Designing a minibinder against N-(5'-phosphoribosyl)anthranilate isomerase

The surface this binder covers is made mostly of loops. They carry several lysines and arginines and a pair of phenylalanines, and beside them lie a few hydrophobic side chains on beta strands. The surface belongs to N-(5'-phosphoribosyl)anthranilate isomerase from Campylobacterota, an enzyme of tryptophan biosynthesis.

Here is the target: MKIKICGITNLEDALDAIEAGADAIGFVFYKKSPRYIEAKEARKIVKKLPPFIQTVGLFVNETAENINKICDEALINLAQVYDDNSLIEYEKLRTKYIKVLRAKSKDDILKNANEYILVDAFVEEFGGAGKRVALQWFDNVDCSKFILAGGLNEKNLKELKGYNFFGVDVSSGVEISKGKKDKQKMFNFVKAANEI

And here is the starting design, a helical minibinder of 91 residues: GRVMSPETLAAYIRNMDLSEEERRALIWRLMDVYEDYESGGIKDPEELMAAVNEALAAHGVTETLSTAEDFYALMEQLLKDEGLTFRDLYI

Folding the sequences together gives this model.
Amino acid sequence: MKIKICGITNLEDALDAIEAGADAIGFVFYKKSPRYIEAKEARKIVKKLPPFIQTVGLFVNETAENINKICDEALINLAQVYDDNSLIEYEKLRTKYIKVLRAKSKDDILKNANEYILVDAFVEEFGGAGKRVALQWFDNVDCSKFILAGGLNEKNLKELKGYNFFGVDVSSGVEISKGKKDKQKMFNFVKAANEI
Amino acid sequence: GRVMSPETLAAYIRNMDLSEEERRALIWRLMDVYEDYESGGIKDPEELMAAVNEALAAHGVTETLSTAEDFYALMEQLLKDEGLTFRDLYI
Repeated sequence: MKIKICGITNLEDALDAIEAGADAIGFVFYKKSPRYIEAKEARKIVKKLPPFIQTVGLFVNETAENINKICDEALINLAQVYDDNSLIEYEKLRTKYIKVLRAKSKDDILKNANEYILVDAFVEEFGGAGKRVALQWFDNVDCSKFILAGGLNEKNLKELKGYNFFGVDVSSGVEISKGKKDKQKMFNFVKAANEI
Repeated sequence: GRVMSPETLAAYIRNMDLSEEERRALIWRLMDVYEDYESGGIKDPEELMAAVNEALAAHGVTETLSTAEDFYALMEQLLKDEGLTFRDLYI
């Protein structure tokens, strides 16, 4: 199973994530996020990473032109894109990309099972557990191209056993505070992910 | 401190002499408390409300909330006032 740790804001946390066993680290290029990082600061971090680490940039409703510019500056190899309004001109992207799926039913899962995609299972409503992406929506689905994200932590990873997900993505579940990772939480998360 | 409704408390916070940075720091701290509750680190509503009221006090808000539902209502209003969404905090 592949492991991405997202929301990296400093070199120490990047290197700790890699030491813990992350396959990819993510940078948030969305100014409203507490995890926002400027492209020039992300570049400084990326230049110091060991080889073979995937670098992912997260974008929300951004233009292809700006995605290209930021990925070039920050040395980002994969763009993870939220495209709520279907406005991204994907044919103009120079950087490889994956889309974020915010599934509202099992049909949404089934329709997208044939391509690499990040499935965001997080509930966007305070106290709104009833709108959560149900894990059972993945029953009898080939999940080998899905990256599961949203509310993951060491405690809930074992629920994924048997679903053959390509990977998992974690951000707040390994943080000590917004935009700052906890080294021990990252190690515990990676250990738990490798045991399923 | 005195128990307030979430509507009254949001108005009180809006009228405080806080910078945008200070208001966002409060929101981020409260979101950390919410996430700790949702993950099981904070185990029940009584512990939740103690942590919420502690976070408010740390930012100069001595008035309090009494229920999880009131906390959720406060968060929705604070985000609206800042032009933020729930997703913005999770991204």

Nothing here is measured: the structures are predicted, and the effect of each mutation is inferred from how a computer model rates the interface. Mutations are always in the binder, and each variant is built on, and compared with, the best design so far.

We begin with G41D and Y90S together. The binder's Gly41, in a loop, only grazes the target's Lys155. Tyr90, in helix 5, rests on the target's Phe122 and hydrogen bonds to Arg35 through its backbone. Predicted binding is improved, and both mutations are carried forward. Asp41 forms a salt bridge with Lys155, while Ser90 stays against Phe122 without the backbone bond. The new charge pair is a plausible reason, though the two effects cannot be separated.

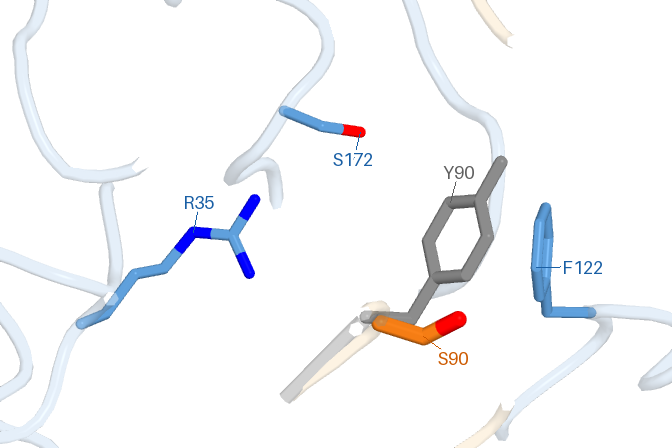
Y90S near the target's Arg35, Phe122 and Ser172, with the old side chain in gray, the new one in orange and target residues in blue. Throughout, dashed lines are the polar contacts of just the one model drawn; some don't hold up in repeat predictions, and the text doesn't count them.

Next is D32L, in helix 2, where the aspartate sits against the target's Ser177 and forms a salt bridge with Lys178. The change is computed to be strongly unfavorable, so Asp32 stays. Leucine reaches both target residues but cannot pair with the lysine's charge, which suggests that this position needs more than something to fill the space.

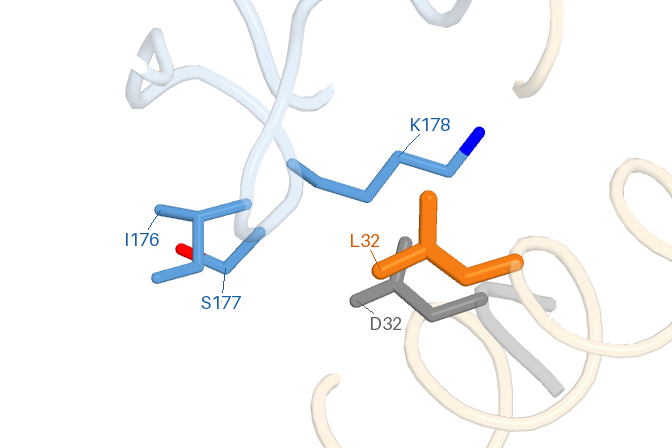
D32L beside the target's Ile176, Ser177 and Lys178.

Y72F removes the hydroxyl from a helix 4 tyrosine that lies against the target's Phe126 and Gly127. Predicted binding is essentially unchanged, and we keep the tyrosine. Phenylalanine makes the same contacts, so the ring seems to be the useful part.

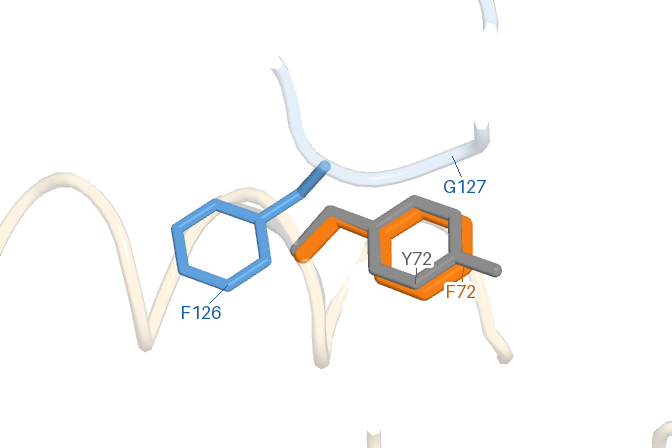
Y72F with the target's Phe126 and Gly127.

Back in helix 2, M31D replaces a methionine that touches the target's Phe126 and Lys178. This mutation is expected to help, and it joins the best design so far. Asp31 gives up Phe126 but forms a salt bridge with Lys178, alongside the binder's Asp32. Nearby, the binder's Glu35 gains a hydrogen bond to the target's Ser172. Added negative charge at the lysine probably outweighs the lost hydrophobic contact.

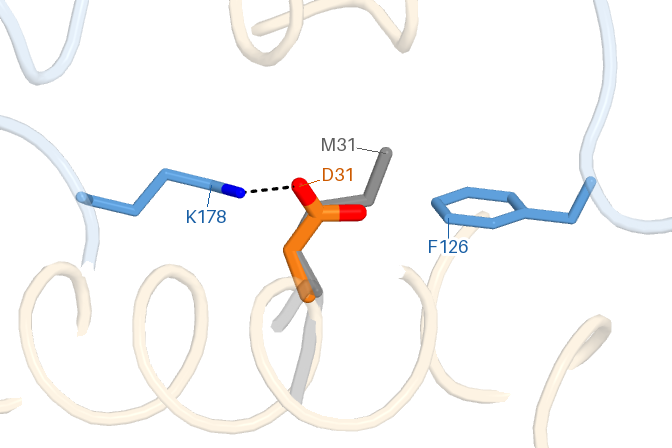
M31D with the target's Phe126 and Lys178.

Now take D31S with L89F. The binder's Asp31 has that salt bridge to Lys178, and Leu89, in helix 5, touches the target's Phe126 and makes a backbone hydrogen bond to Arg35. Predicted binding is sharply reduced, and neither mutation is kept. Ser31 offers Lys178 only a hydrogen bond, while Phe89 lies against Phe126 and Lys178 and loses the bond to Arg35. Removing the charge could explain the drop, but so could the bulkier ring.

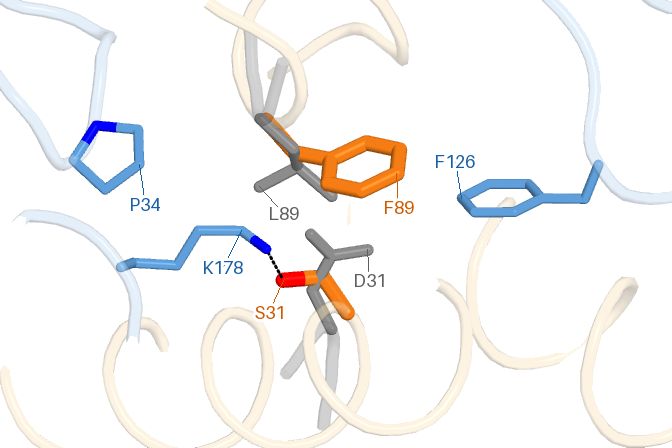
L89F and D31S among the target's Pro34, Phe126 and Lys178.

E35D shortens the helix 2 glutamate that hydrogen bonds to the target's Ser172. The predicted effect is negligible, and Glu35 remains. The aspartate exchanges that bond for a salt bridge with Lys178. Perhaps the trade is even, or a lysine already paired with the binder's Asp31 and Asp32 has little more to offer.

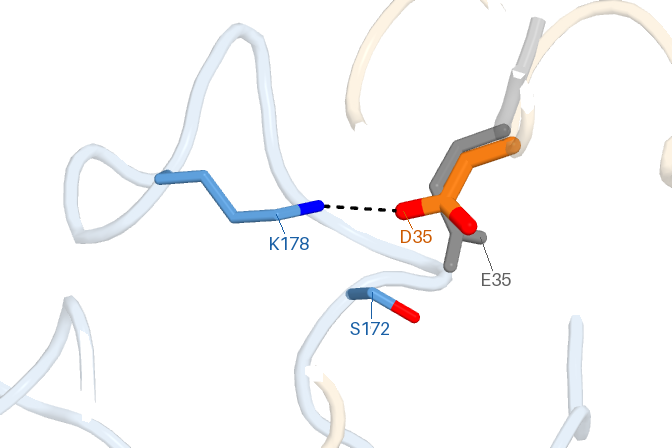
E35D with the target's Ser172 and Lys178.

The next variant combines W28L and L79I. Trp28, in helix 2, leans on the target's Pro34 and Lys178, and Leu79, in helix 4, meets its Phe126. Together the mutations are expected to hurt, so both are dropped. The new side chains keep the same partners. Leucine may cover the proline and lysine less well than a broad indole, or the beta-branched isoleucine may sit less comfortably in a helix; we cannot tell which matters.

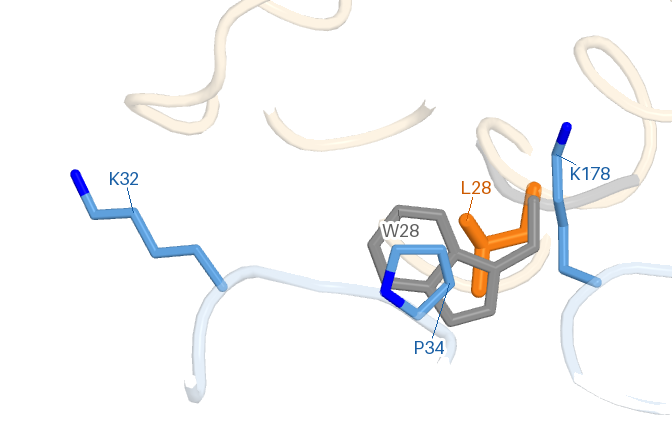
W28L near the target's Lys32, Pro34 and Lys178.

L89I changes the branching of the helix 5 leucine that contacts the target's Phe126 and, through its backbone, Arg35. Predicted binding holds steady, and the mutation is not adopted. Isoleucine preserves the backbone bond but loses touch with Phe126, so that side-chain contact appears dispensable.

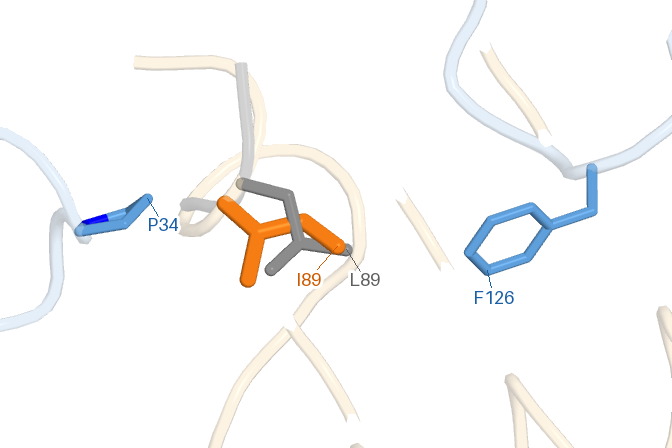
L89I with the target's Pro34 and Phe126.

E76R reverses a charge in helix 4, where the glutamate rests against the target's Phe126. The prediction hardly moves, and Glu76 stays. Arginine only brushes the ring. With no charged partner on the target, this position seems indifferent to the sign of its charge.

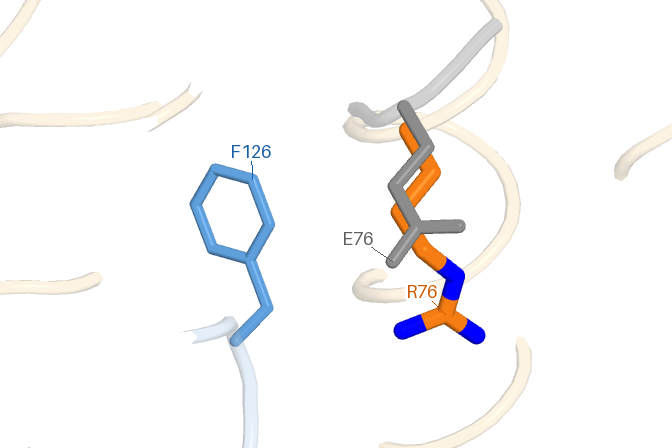
E76R next to the target's Phe126.

At the binder's C-terminus we have I91S. The isoleucine nestles against the target's Leu58, Val60 and Tyr82, all on strands, and its backbone hydrogen bonds to Ser33. Predicted binding is reduced, so we retain Ile91. Serine keeps the backbone bond and adds one to the target's Arg35, but the hydrophobic contacts vanish. The extra bond apparently cannot make up for leaving that patch uncovered.

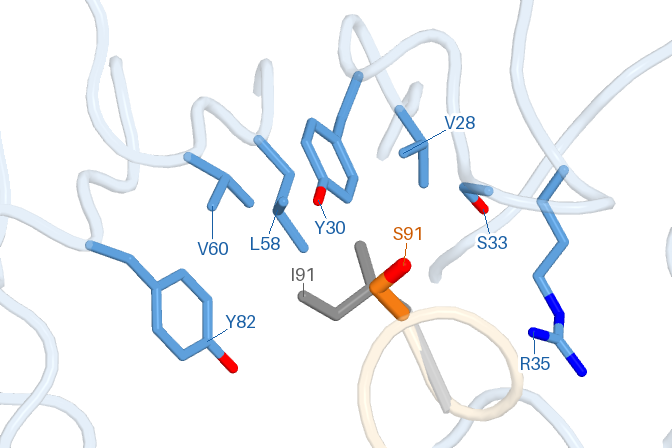
I91S among the target's Ser33, Arg35, Leu58, Val60 and Tyr82.

S39Q lengthens a helix 2 residue whose backbone hydrogen bonds to the target's Lys155. It is computed to be neutral and is left out. Glutamine keeps that bond and adds another, to the backbone of the target's Ser172. The gain may be offset by the cost of taking water from polar groups and fixing a flexible side chain.

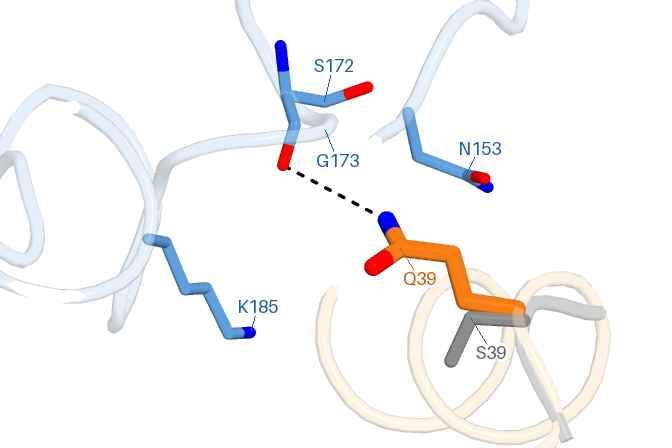
S39Q near the target's Asn153, Ser172, Gly173 and Lys185.

Consider R87F, in helix 5. The arginine forms a salt bridge with the target's Asp84 and touches Phe122, while lying close to the like-charged Arg102. Predicted binding comes out about the same, and Arg87 is retained. Phenylalanine settles against the target's Val60, Tyr82 and Arg102. New packing and relief from repulsion may roughly balance the lost salt bridge.

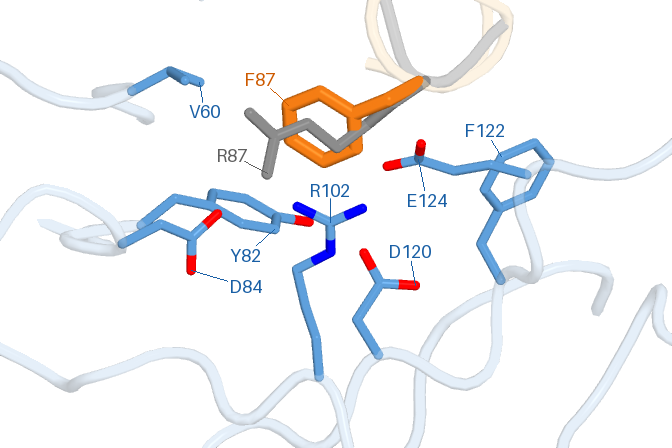
R87F among the target's Val60, Tyr82, Asp84, Arg102 and Phe122.

Y34W and L84K come as a pair. Tyr34, in helix 2, lies on the target's Phe126 and hydrogen bonds to the backbone of Gly127. The binder's Leu84, in the loop before helix 5, rests against the target's Lys32. The pair is computed to be unfavorable and is set aside. Trp34 still meets Phe126 but lacks the hydrogen bond, and Lys84 scarcely reaches Lys32. From this variant alone, either could be responsible.

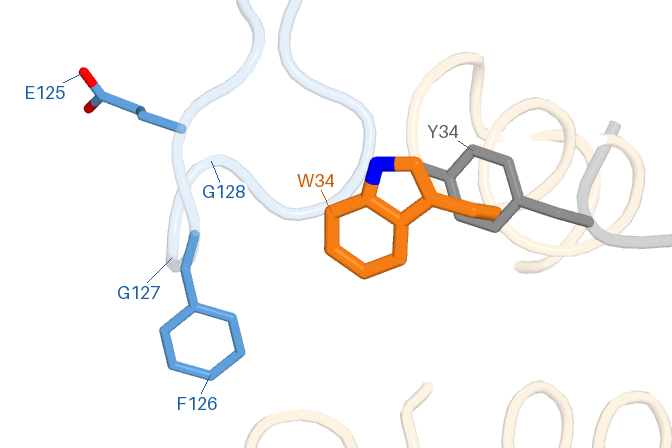
Y34W beside the target's Glu125, Phe126, Gly127 and Gly128.

What about L84K by itself, replacing only the leucine that lies against the target's Lys32? Predicted binding is greatly reduced, and Leu84 stays. The new lysine finds no stable contact, and the binder's Glu76 and Leu79 lose the target's Phe126. This mutation is enough to account for the previous loss, though the contacts do not explain why the pair fares less badly. Charge repulsion and lost hydrophobic packing are both candidate causes.

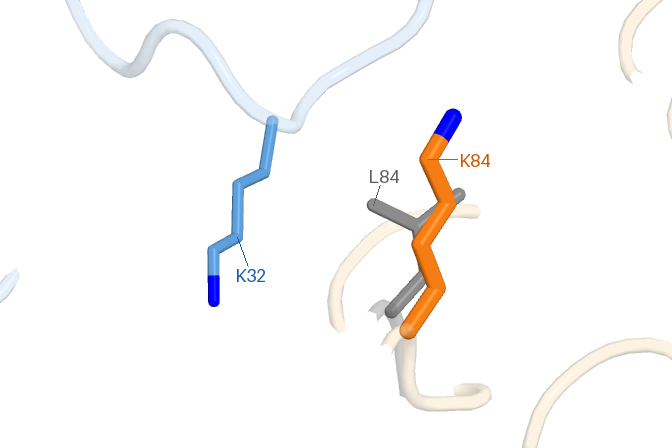
L84K with the target's Lys32.

L84Q puts an uncharged polar side chain in place of the same leucine, again opposite the target's Lys32. This is expected to hurt severely, so it is discarded. Glutamine makes no lasting contact, and the binder moves on the target, losing the salt bridge from its Asp41 to Lys155. Repulsion cannot explain both substitutions. More likely, leucine's fit against the hydrocarbon stem of Lys32 helps hold this loop, and the binder, in position.

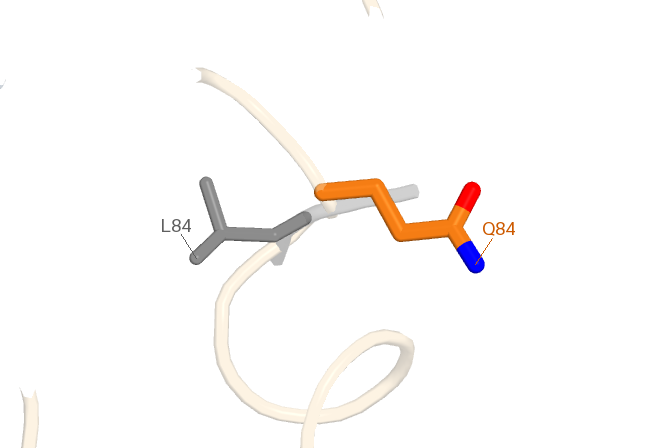
L84Q, with the old binder laid onto the new pose and no target residue close enough to be drawn.

S90Q returns us to helix 5, where the serine touches the target's Phe122. Predicted binding is unaffected, and we stay with Ser90. Glutamine only skims the target's Arg35, Phe122 and Val123, which suggests that close side-chain packing matters little here.

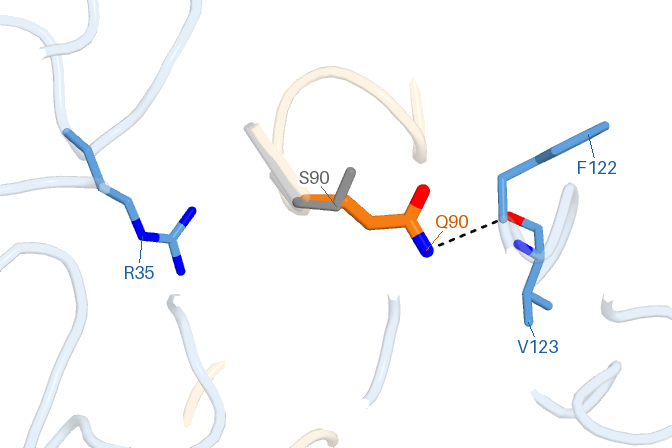
S90Q near the target's Arg35, Phe122 and Val123.

Now L79I is combined with D88T. The binder's Leu79 contacts the target's Phe126, while Asp88, in helix 5, hydrogen bonds to Tyr30 and lies against both Tyr30 and Lys32. The combination is computed to be highly unfavorable, and neither mutation is kept. Thr88 retains only Lys32, and Ile79 has just a glancing contact with Phe126. Losing Tyr30 is a plausible cause, but L79I appears in both this and an earlier unfavorable pair, and neither mutation is tested alone.

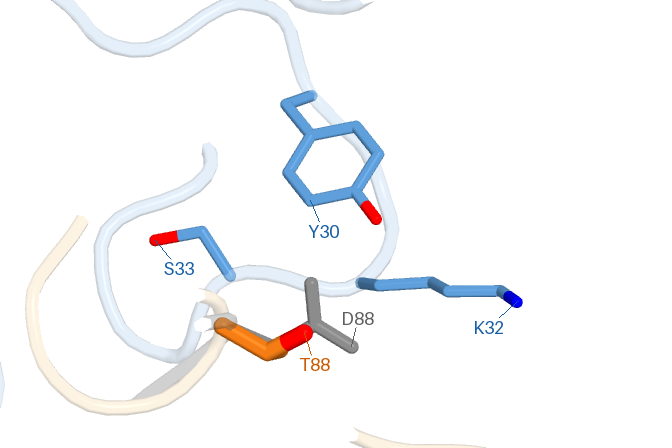
D88T with the target's Tyr30, Lys32 and Ser33.

Y34H places a smaller ring where the binder's tyrosine contacts the target's Phe126 and hydrogen bonds to the backbone of Gly127. Predicted binding stays level, and Tyr34 remains. Histidine keeps the contact with Phe126 without the hydrogen bond, so that bond seems optional when a suitable ring is present.

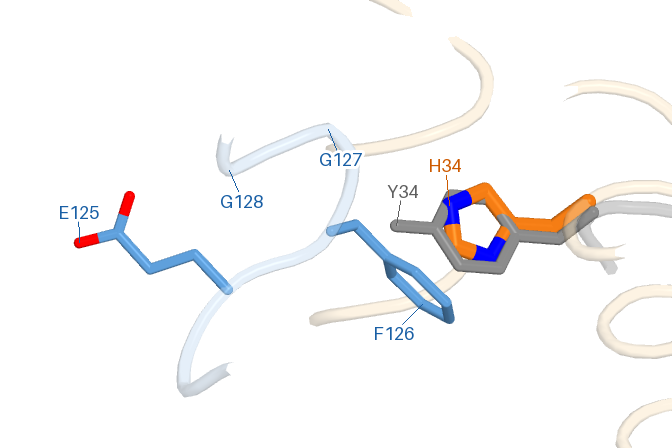
Y34H beside the target's Glu125, Phe126, Gly127 and Gly128.

The best design overall carries M31D, G41D and Y90S. Its predicted binding is greatly improved over the start, and its interface is modelled with confidence.

Here is its sequence: GRVMSPETLAAYIRNMDLSEEERRALIWRLDDVYEDYESGDIKDPEELMAAVNEALAAHGVTETLSTAEDFYALMEQLLKDEGLTFRDLSI

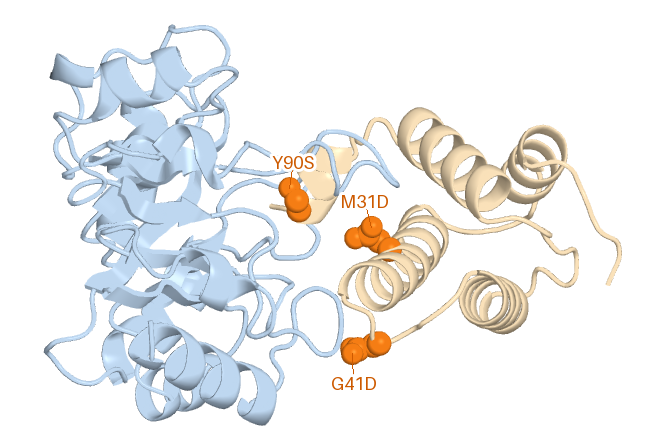
The whole final complex, with the target in pale blue, the binder in pale orange and the side chains that differ from the start as orange spheres.

So what does this target want from a binder? The predictions favor negative charge facing its Lys178, supplied by aspartates at binder positions 31 and 32. An aspartate at 41 facing its Lys155 also looks useful, although it arrives together with Ser90. They favor hydrophobic side chains at two other places: the binder's Leu84 against the target's Lys32, and Ile91 against the target's Leu58, Val60 and Tyr82. A target lysine can therefore suit either an acid or a hydrophobic neighbor, depending on which part of it the binder meets.

Around the target's Phe126, the modelled interface uses the binder's Tyr34, Tyr72, Met75, Leu79 and Phe86, and alternative rings are tolerated at 34 and 72. The binder's Trp28, Leu79 and Asp88 are prudent to keep, though the evidence comes only from paired mutations. Binder positions 35, 39, 76, 87, 89 and 90 each accept a substitution with little predicted effect. What the predictions advise against is replacing the binder's Asp32 with a hydrophobic residue, making position 84 or 91 polar, and assuming that an extra hydrogen bond must improve the interface.